# Substitutions in a minibinder directed at a diguanylate cyclase

The target was a diguanylate cyclase from Verrucomicrobiota, a member of the enzyme family that makes the bacterial messenger cyclic di-GMP. The site was a largely helical surface, rich in leucine and flanked by arginines, with a short strand at its edge. All structures and binding effects described here, however plausible, were computed rather than measured.

Target sequence: MSRRVLLIDDDRLQYRLTAQQFRTFASGDYELDWSETYDDGLRRLLTGNYAVCLLDYRLGERNGLELIREAMTQGCRVPIIFLTAETGESVDIEAMNAGALDYLVKGEITPRLLERSLRYALKLGETLEALRRLATRDQLTGLLNRREFDRILQEETERSRRFGHPFALILADIDHFKQVNDTRGHPAGDAVLREVTRRFAESVRSVDRVARIGGEEFAIVMLEADAAMARQQAERLREKIERHACALPEGDPQAVTVSLGLAVFPHDGADAAALVQAADRALYAAKAGGRNRAVGAGQS

Starting sequence of the 73-residue binder: MKEARKMANEVQFKEAQEFIEELIDFIEKTDDKAEAKIAFNLLERLFKFLIRNLGYSDKPLKELRELRKEYLS

The binder initially engaged the site mainly through its second and third helices. From helix 2, F19 and L23 lay against target Y120. Helix 3 ran from E35, which formed salt bridges with target R112 and R116, past L42 and L46 on target L124, to F49, L50 and L54 around target L131.

## Round 1: I38G

By the model's reckoning, the I38G variant was about as good a binder as the starting design, which remained the running best. In helix 3, I38 had rested against target D102, L104, L113 and S117, whereas glycine only grazed D102. A new salt bridge from binder K37 to target E108 may have offset the lost packing.

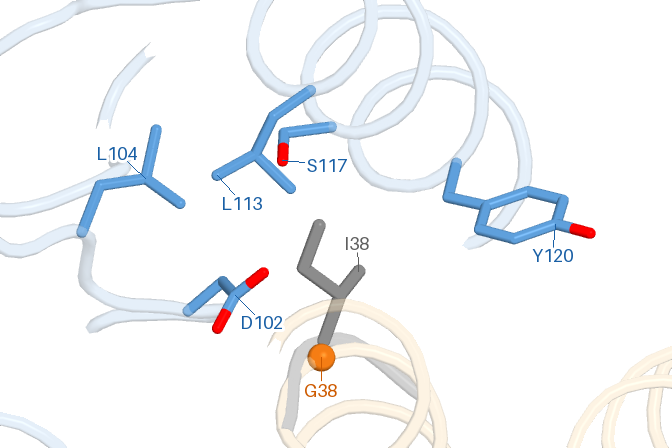
I38G beside target D102, L104, L113 and S117, with the old side chain gray, the new residue orange and target residues blue. Each close-up shows one of several predicted models, with close polar atoms joined by dashes; the text follows the consensus of the predictions, so the two can differ.

## Round 2: I38E+L46N

Our model suggested that I38E+L46N severely hindered recognition of the target, and the pair was dropped. The binder could not be placed reliably, leaving no new contacts to inspect. Plausibly, glutamate was repelled by target D102, or asparagine was too polar to replace leucine against target L124.

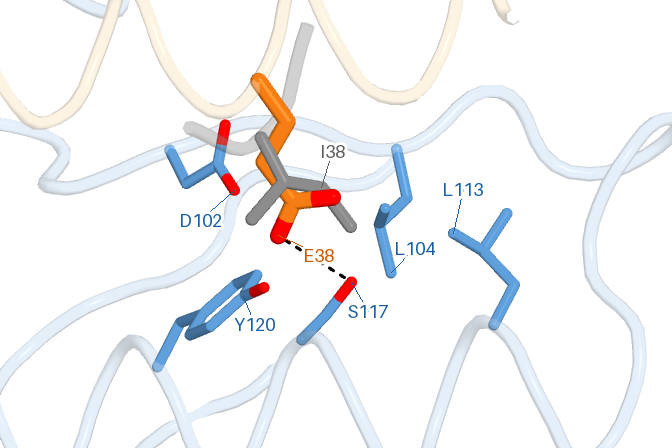
I38E with target D102, L104, L113 and S117.

## Round 3: E22S+L46G

As a result of E22S+L46G, predicted affinity fell sharply, and neither substitution was kept. In helix 2, position 22 gave up only a marginal contact with target Y120. Glycine at 46 scarcely reached target L124, and binder L50 and N53 lost their contacts with target L131 and R147, respectively. A cavity at 46 seemed the likelier cause, although that substitution was not tested alone.

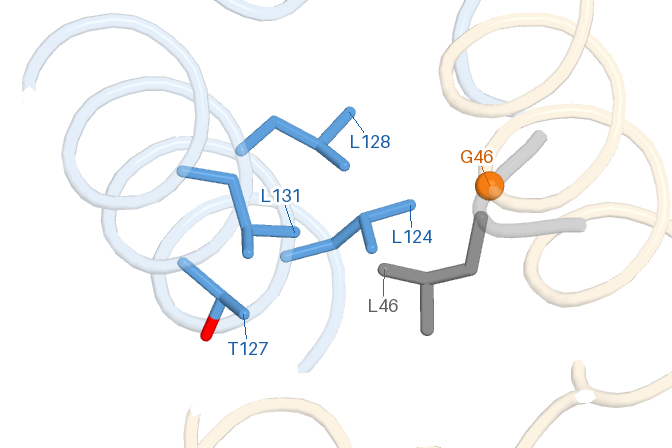
L46G with target L124, T127, L128 and L131.

## Round 4: I38F+L46K

I38F+L46K yielded a binder expected to grip the target far less firmly than the running best, and it was discarded. No dependable bound arrangement emerged. Burying a lysine charge against target L124 would probably be costly, though crowding by the ring at 38 could also have contributed.

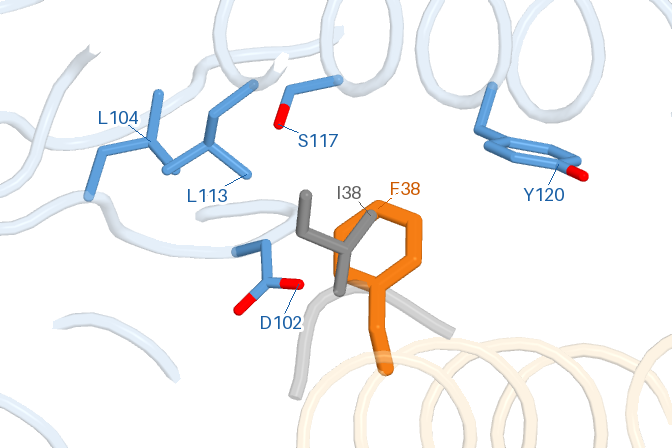
I38F with target D102, L113, S117 and Y120.

## Round 5: A34D+F49I

For A34D+F49I, the computed consequence was much worse binding, so the starting design stood. Near opposite ends of helix 3, A34 had touched target L113, and F49 had covered target L128, L131 and R132. The variant's placement was too uncertain to show whether the added charge or the missing aromatic ring mattered more.

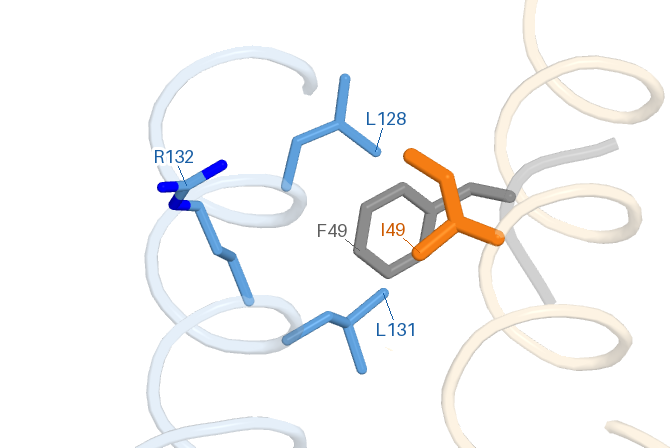
F49I with target L128, L131 and R132.

## Round 6: F19L+R45M

The F19L+R45M variant was, in the model's estimation, roughly the equal of the running best and was not adopted. Leucine at 19 kept target K123 and L124 but lost Y120, which gained a hydrogen bond from binder E22. Methionine at 45 kept target L101 and exchanged G99 and L124 for M96, suggesting that the arginine's charge was dispensable.

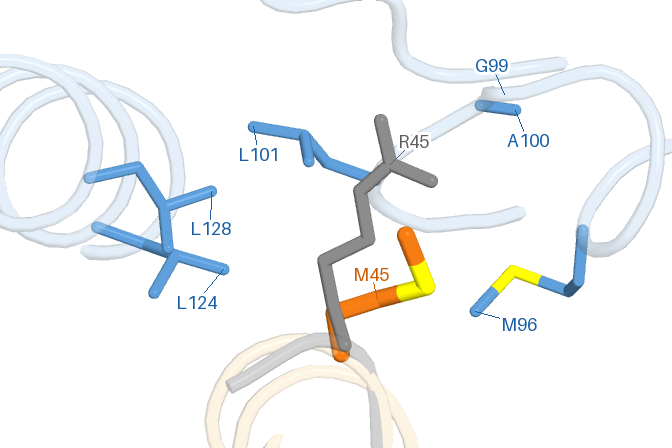
R45M with target M96, G99, L101 and L124.

## Round 7: I38V

Our model suggested that I38V had little effect on recognition, and the running best was unchanged. The shorter valine retained target D102 but no longer lay against L104, L113 or S117. As with glycine, the isoleucine's wider packing appeared to be expendable.

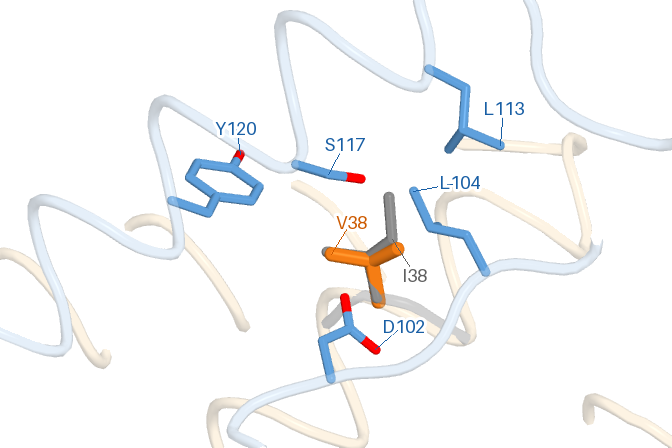
I38V with target D102, L104, L113 and S117.

## Round 8: I38T

Following I38T, predicted affinity held about level, and the substitution was not taken forward here. Threonine traded most of the isoleucine's packing for a hydrogen bond to target D102. Binder E22 also gained a salt bridge with target R119, and binder K37 a hydrogen bond to the backbone of target Y103. Gains and losses apparently balanced.

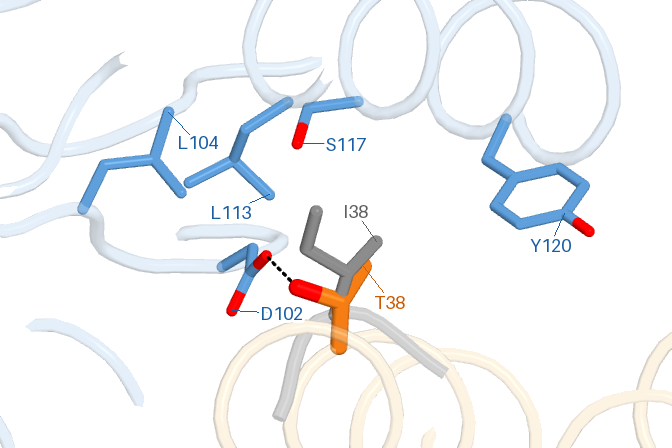
I38T with target D102, L104, L113 and S117.

## Round 9: L42F

L42F yielded a binder predicted to grip the target more firmly, and it became the running best. Midway along helix 3, leucine had contacted target Y120 and L124. Phenylalanine kept both and also reached L101, D102 and A121, so the larger ring probably filled a mostly nonpolar hollow that leucine had left partly empty.

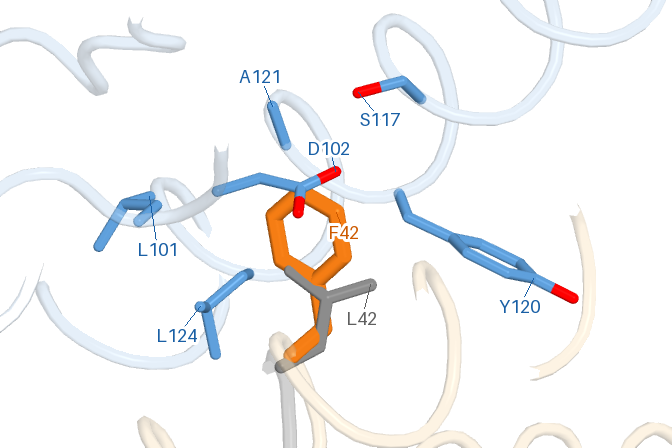
L42F with target L101, D102, Y120, A121 and L124.

## Round 10: F19M+I38Y

The modelled consequence of F19M+I38Y was a large loss of binding, and the L42F design was retained. Methionine at 19 shifted from target Y120 to T127, while tyrosine at 38 exchanged target L104 and L113 for D102. Binder R45 also lost a hydrogen bond to the backbone of target M96. Tyrosine may have crowded the neighbouring F42, but the two substitutions' effects could not be separated.

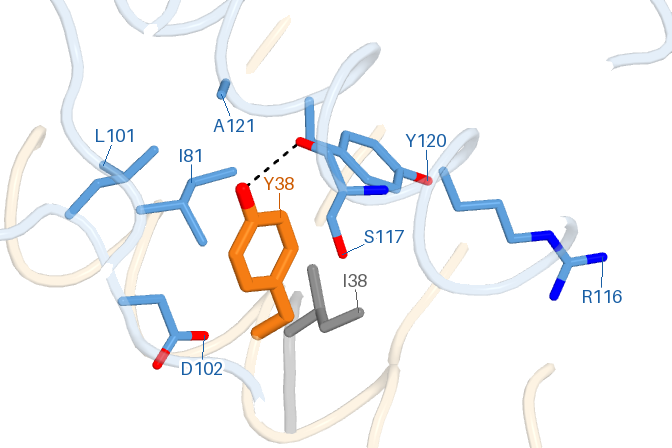
I38Y with target D102, R116, S117 and Y120.

## Round 11: A16L+L54T

By the model's reckoning, the A16L+L54T variant was a weaker binder than the running best, and it was set aside. In helix 2, position 16 moved its contact from target L131 to T127. Threonine at 54 lost the leucine's hold on target L131 and A135, and binder L50 also left L131. The hydrophobic cluster at this end seemed to have loosened.

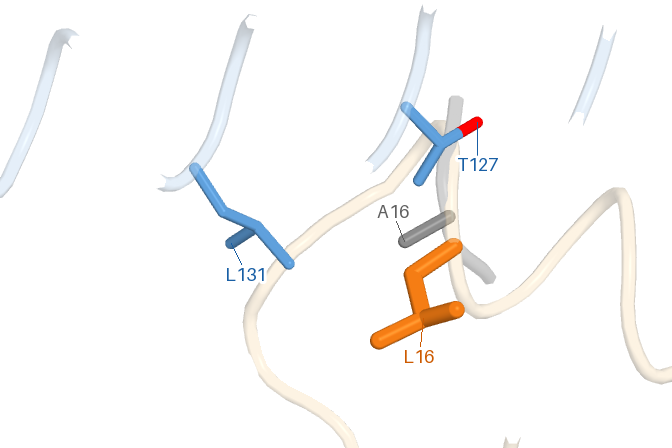
A16L with target T127 and L131.

## Round 12: I38T+R45S

Our model suggested that I38T+R45S enhanced recognition, and both joined L42F in the running best. Threonine left target L104 and L113 but hydrogen-bonded to D102 while staying against S117 and Y120. Serine surrendered the arginine's hydrogen bonds to the backbone of target M96 and A100. Meanwhile, binder K37 paired with target E108, and binder F42 reached target S117.

Smaller side chains may have let helix 3 settle more favorably. Since I38T alone had been neutral earlier, the gain could have reflected R45S, the presence of F42, or the combination.

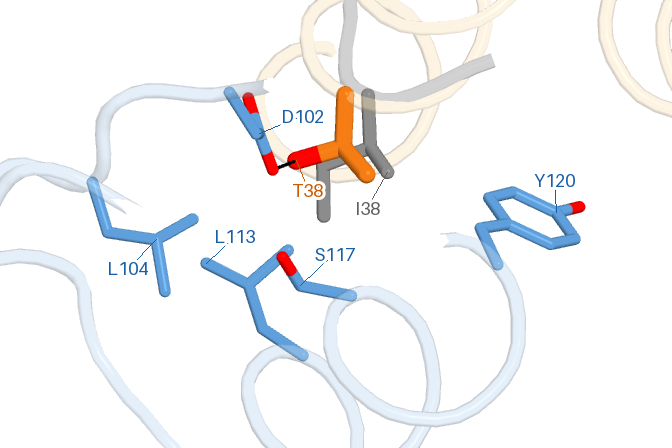
I38T with target D102, S117 and Y120.

## Round 13: K29S+A34L

With K29S+A34L, computed affinity stayed about the same, and the pair was not kept. Position 29, in helix 2, made no lasting contact as either residue. Leucine at 34 rested on target E108 and L113, which alanine had only brushed, without evident benefit.

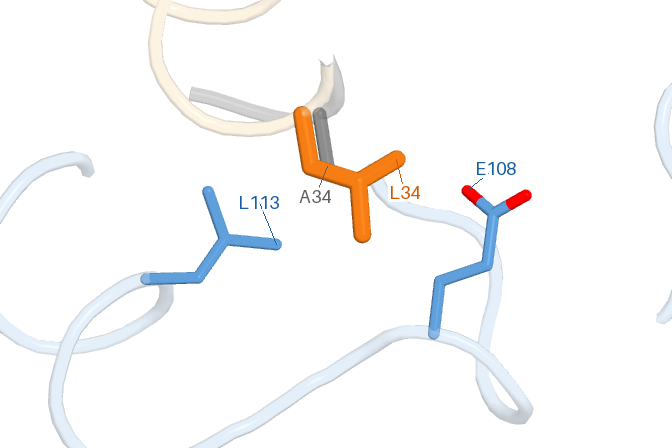
A34L with target E108 and L113.

## Round 14: E15Q+A34L

E15Q+A34L gave a binder expected to grip about as firmly as the running best, which it did not replace. In helix 2, glutamine turned a glancing contact with target T127 into packing and a hydrogen bond, and L34 again met target E108 and L113. A peripheral hydrogen bond competes with water, which may explain the small return.

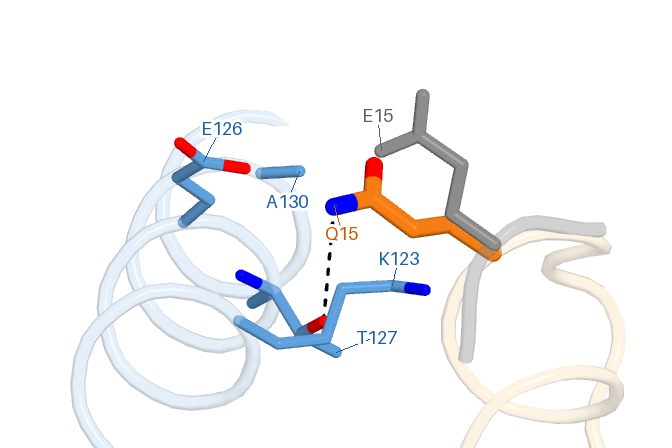
E15Q with target K123, E126, T127 and A130.

## Round 15: F13N

For F13N, the prediction was that binding essentially held, and phenylalanine stayed. This loop residue had covered target A130, L131 and L134, whereas asparagine touched only L131. The ring's extra coverage apparently contributed little.

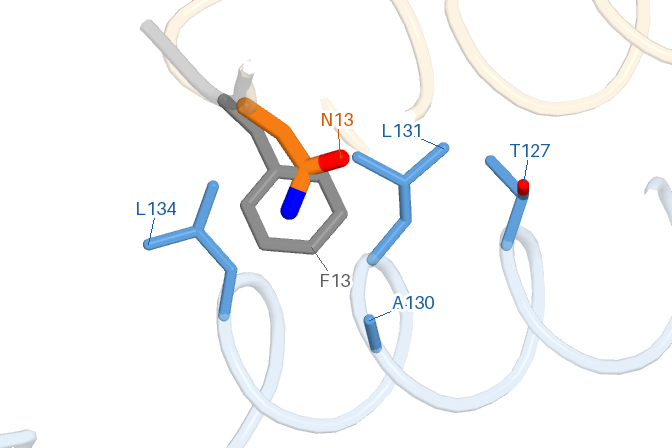
F13N with target A130, L131 and L134.

## Round 16: A34L

The model judged A34L alone to be about as good as the running best, so alanine remained. Leucine once more made fuller contact with target E108 and L113. The result implied that K29S and E15Q had also been close to neutral.

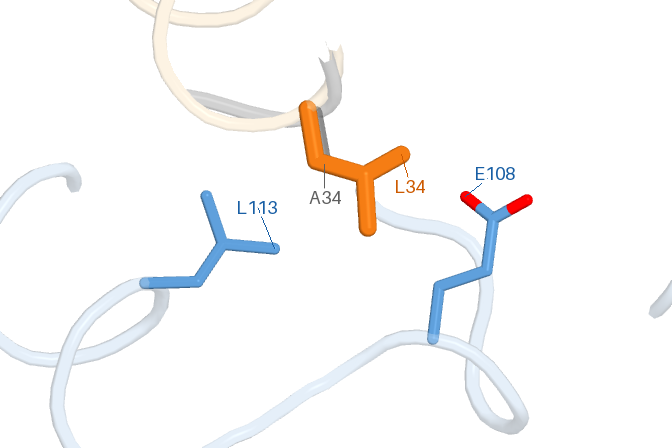
A34L beside target E108 and L113.

## Round 17: E15T+T38L

Our model suggested that E15T+T38L hindered recognition, and the pair was rejected. Position 15 remained marginal near target T127. Leucine at 38 reached target L113 and R116 but forfeited the hydrogen bond to D102, and binder E35 lost its packing against target R112 and R116. Position 38 was the likelier, though unproven, source of the decline.

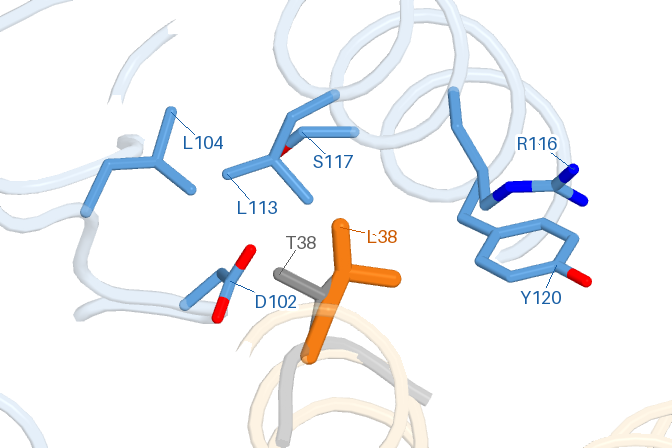
T38L with target D102, L113, R116, S117 and Y120.

## The final design and what the target favors

The best design overall was that of round 12, I38T+L42F+R45S. Its interface was modelled with confidence, and it was predicted to bind far better than the starting design.

Final sequence: MKEARKMANEVQFKEAQEFIEELIDFIEKTDDKAEAKTAFNFLESLFKFLIRNLGYSDKPLKELRELRKEYLS

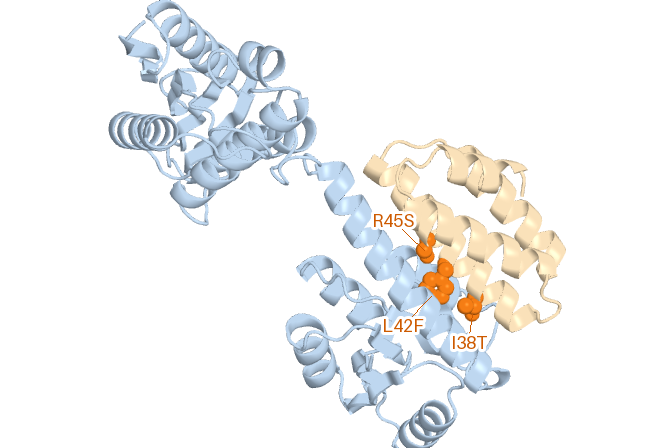
The final complex, with the target pale blue, the binder pale orange and the side chains that differ from the start as orange spheres.

The predictions favored a hydrophobic face on helix 3, with phenylalanine at 42 between target L101, Y120, A121 and L124, the only gain traced to a single substitution. They also supported keeping binder L46 on target L124, and binder F49, L50 and L54 along target L128 to A135, although that evidence came from contacts and paired substitutions. Binder F19 and L23 covered target Y120, while binder E22, E35 and K37 supplied charges complementary to target R119, R112 and R116, and E108, respectively.

Alongside F42, the preferred combination was a small hydrogen-bonding threonine at 38, facing target D102, with serine at 45. Changes at 13, 15, 29 and 34 offered no predicted gain. Judging from paired substitutions, the features to avoid were glycine, polar or charged residues at 46, acidic or aromatic residues at 38, aspartate at 34, and reduced hydrophobic bulk at 49 or 54.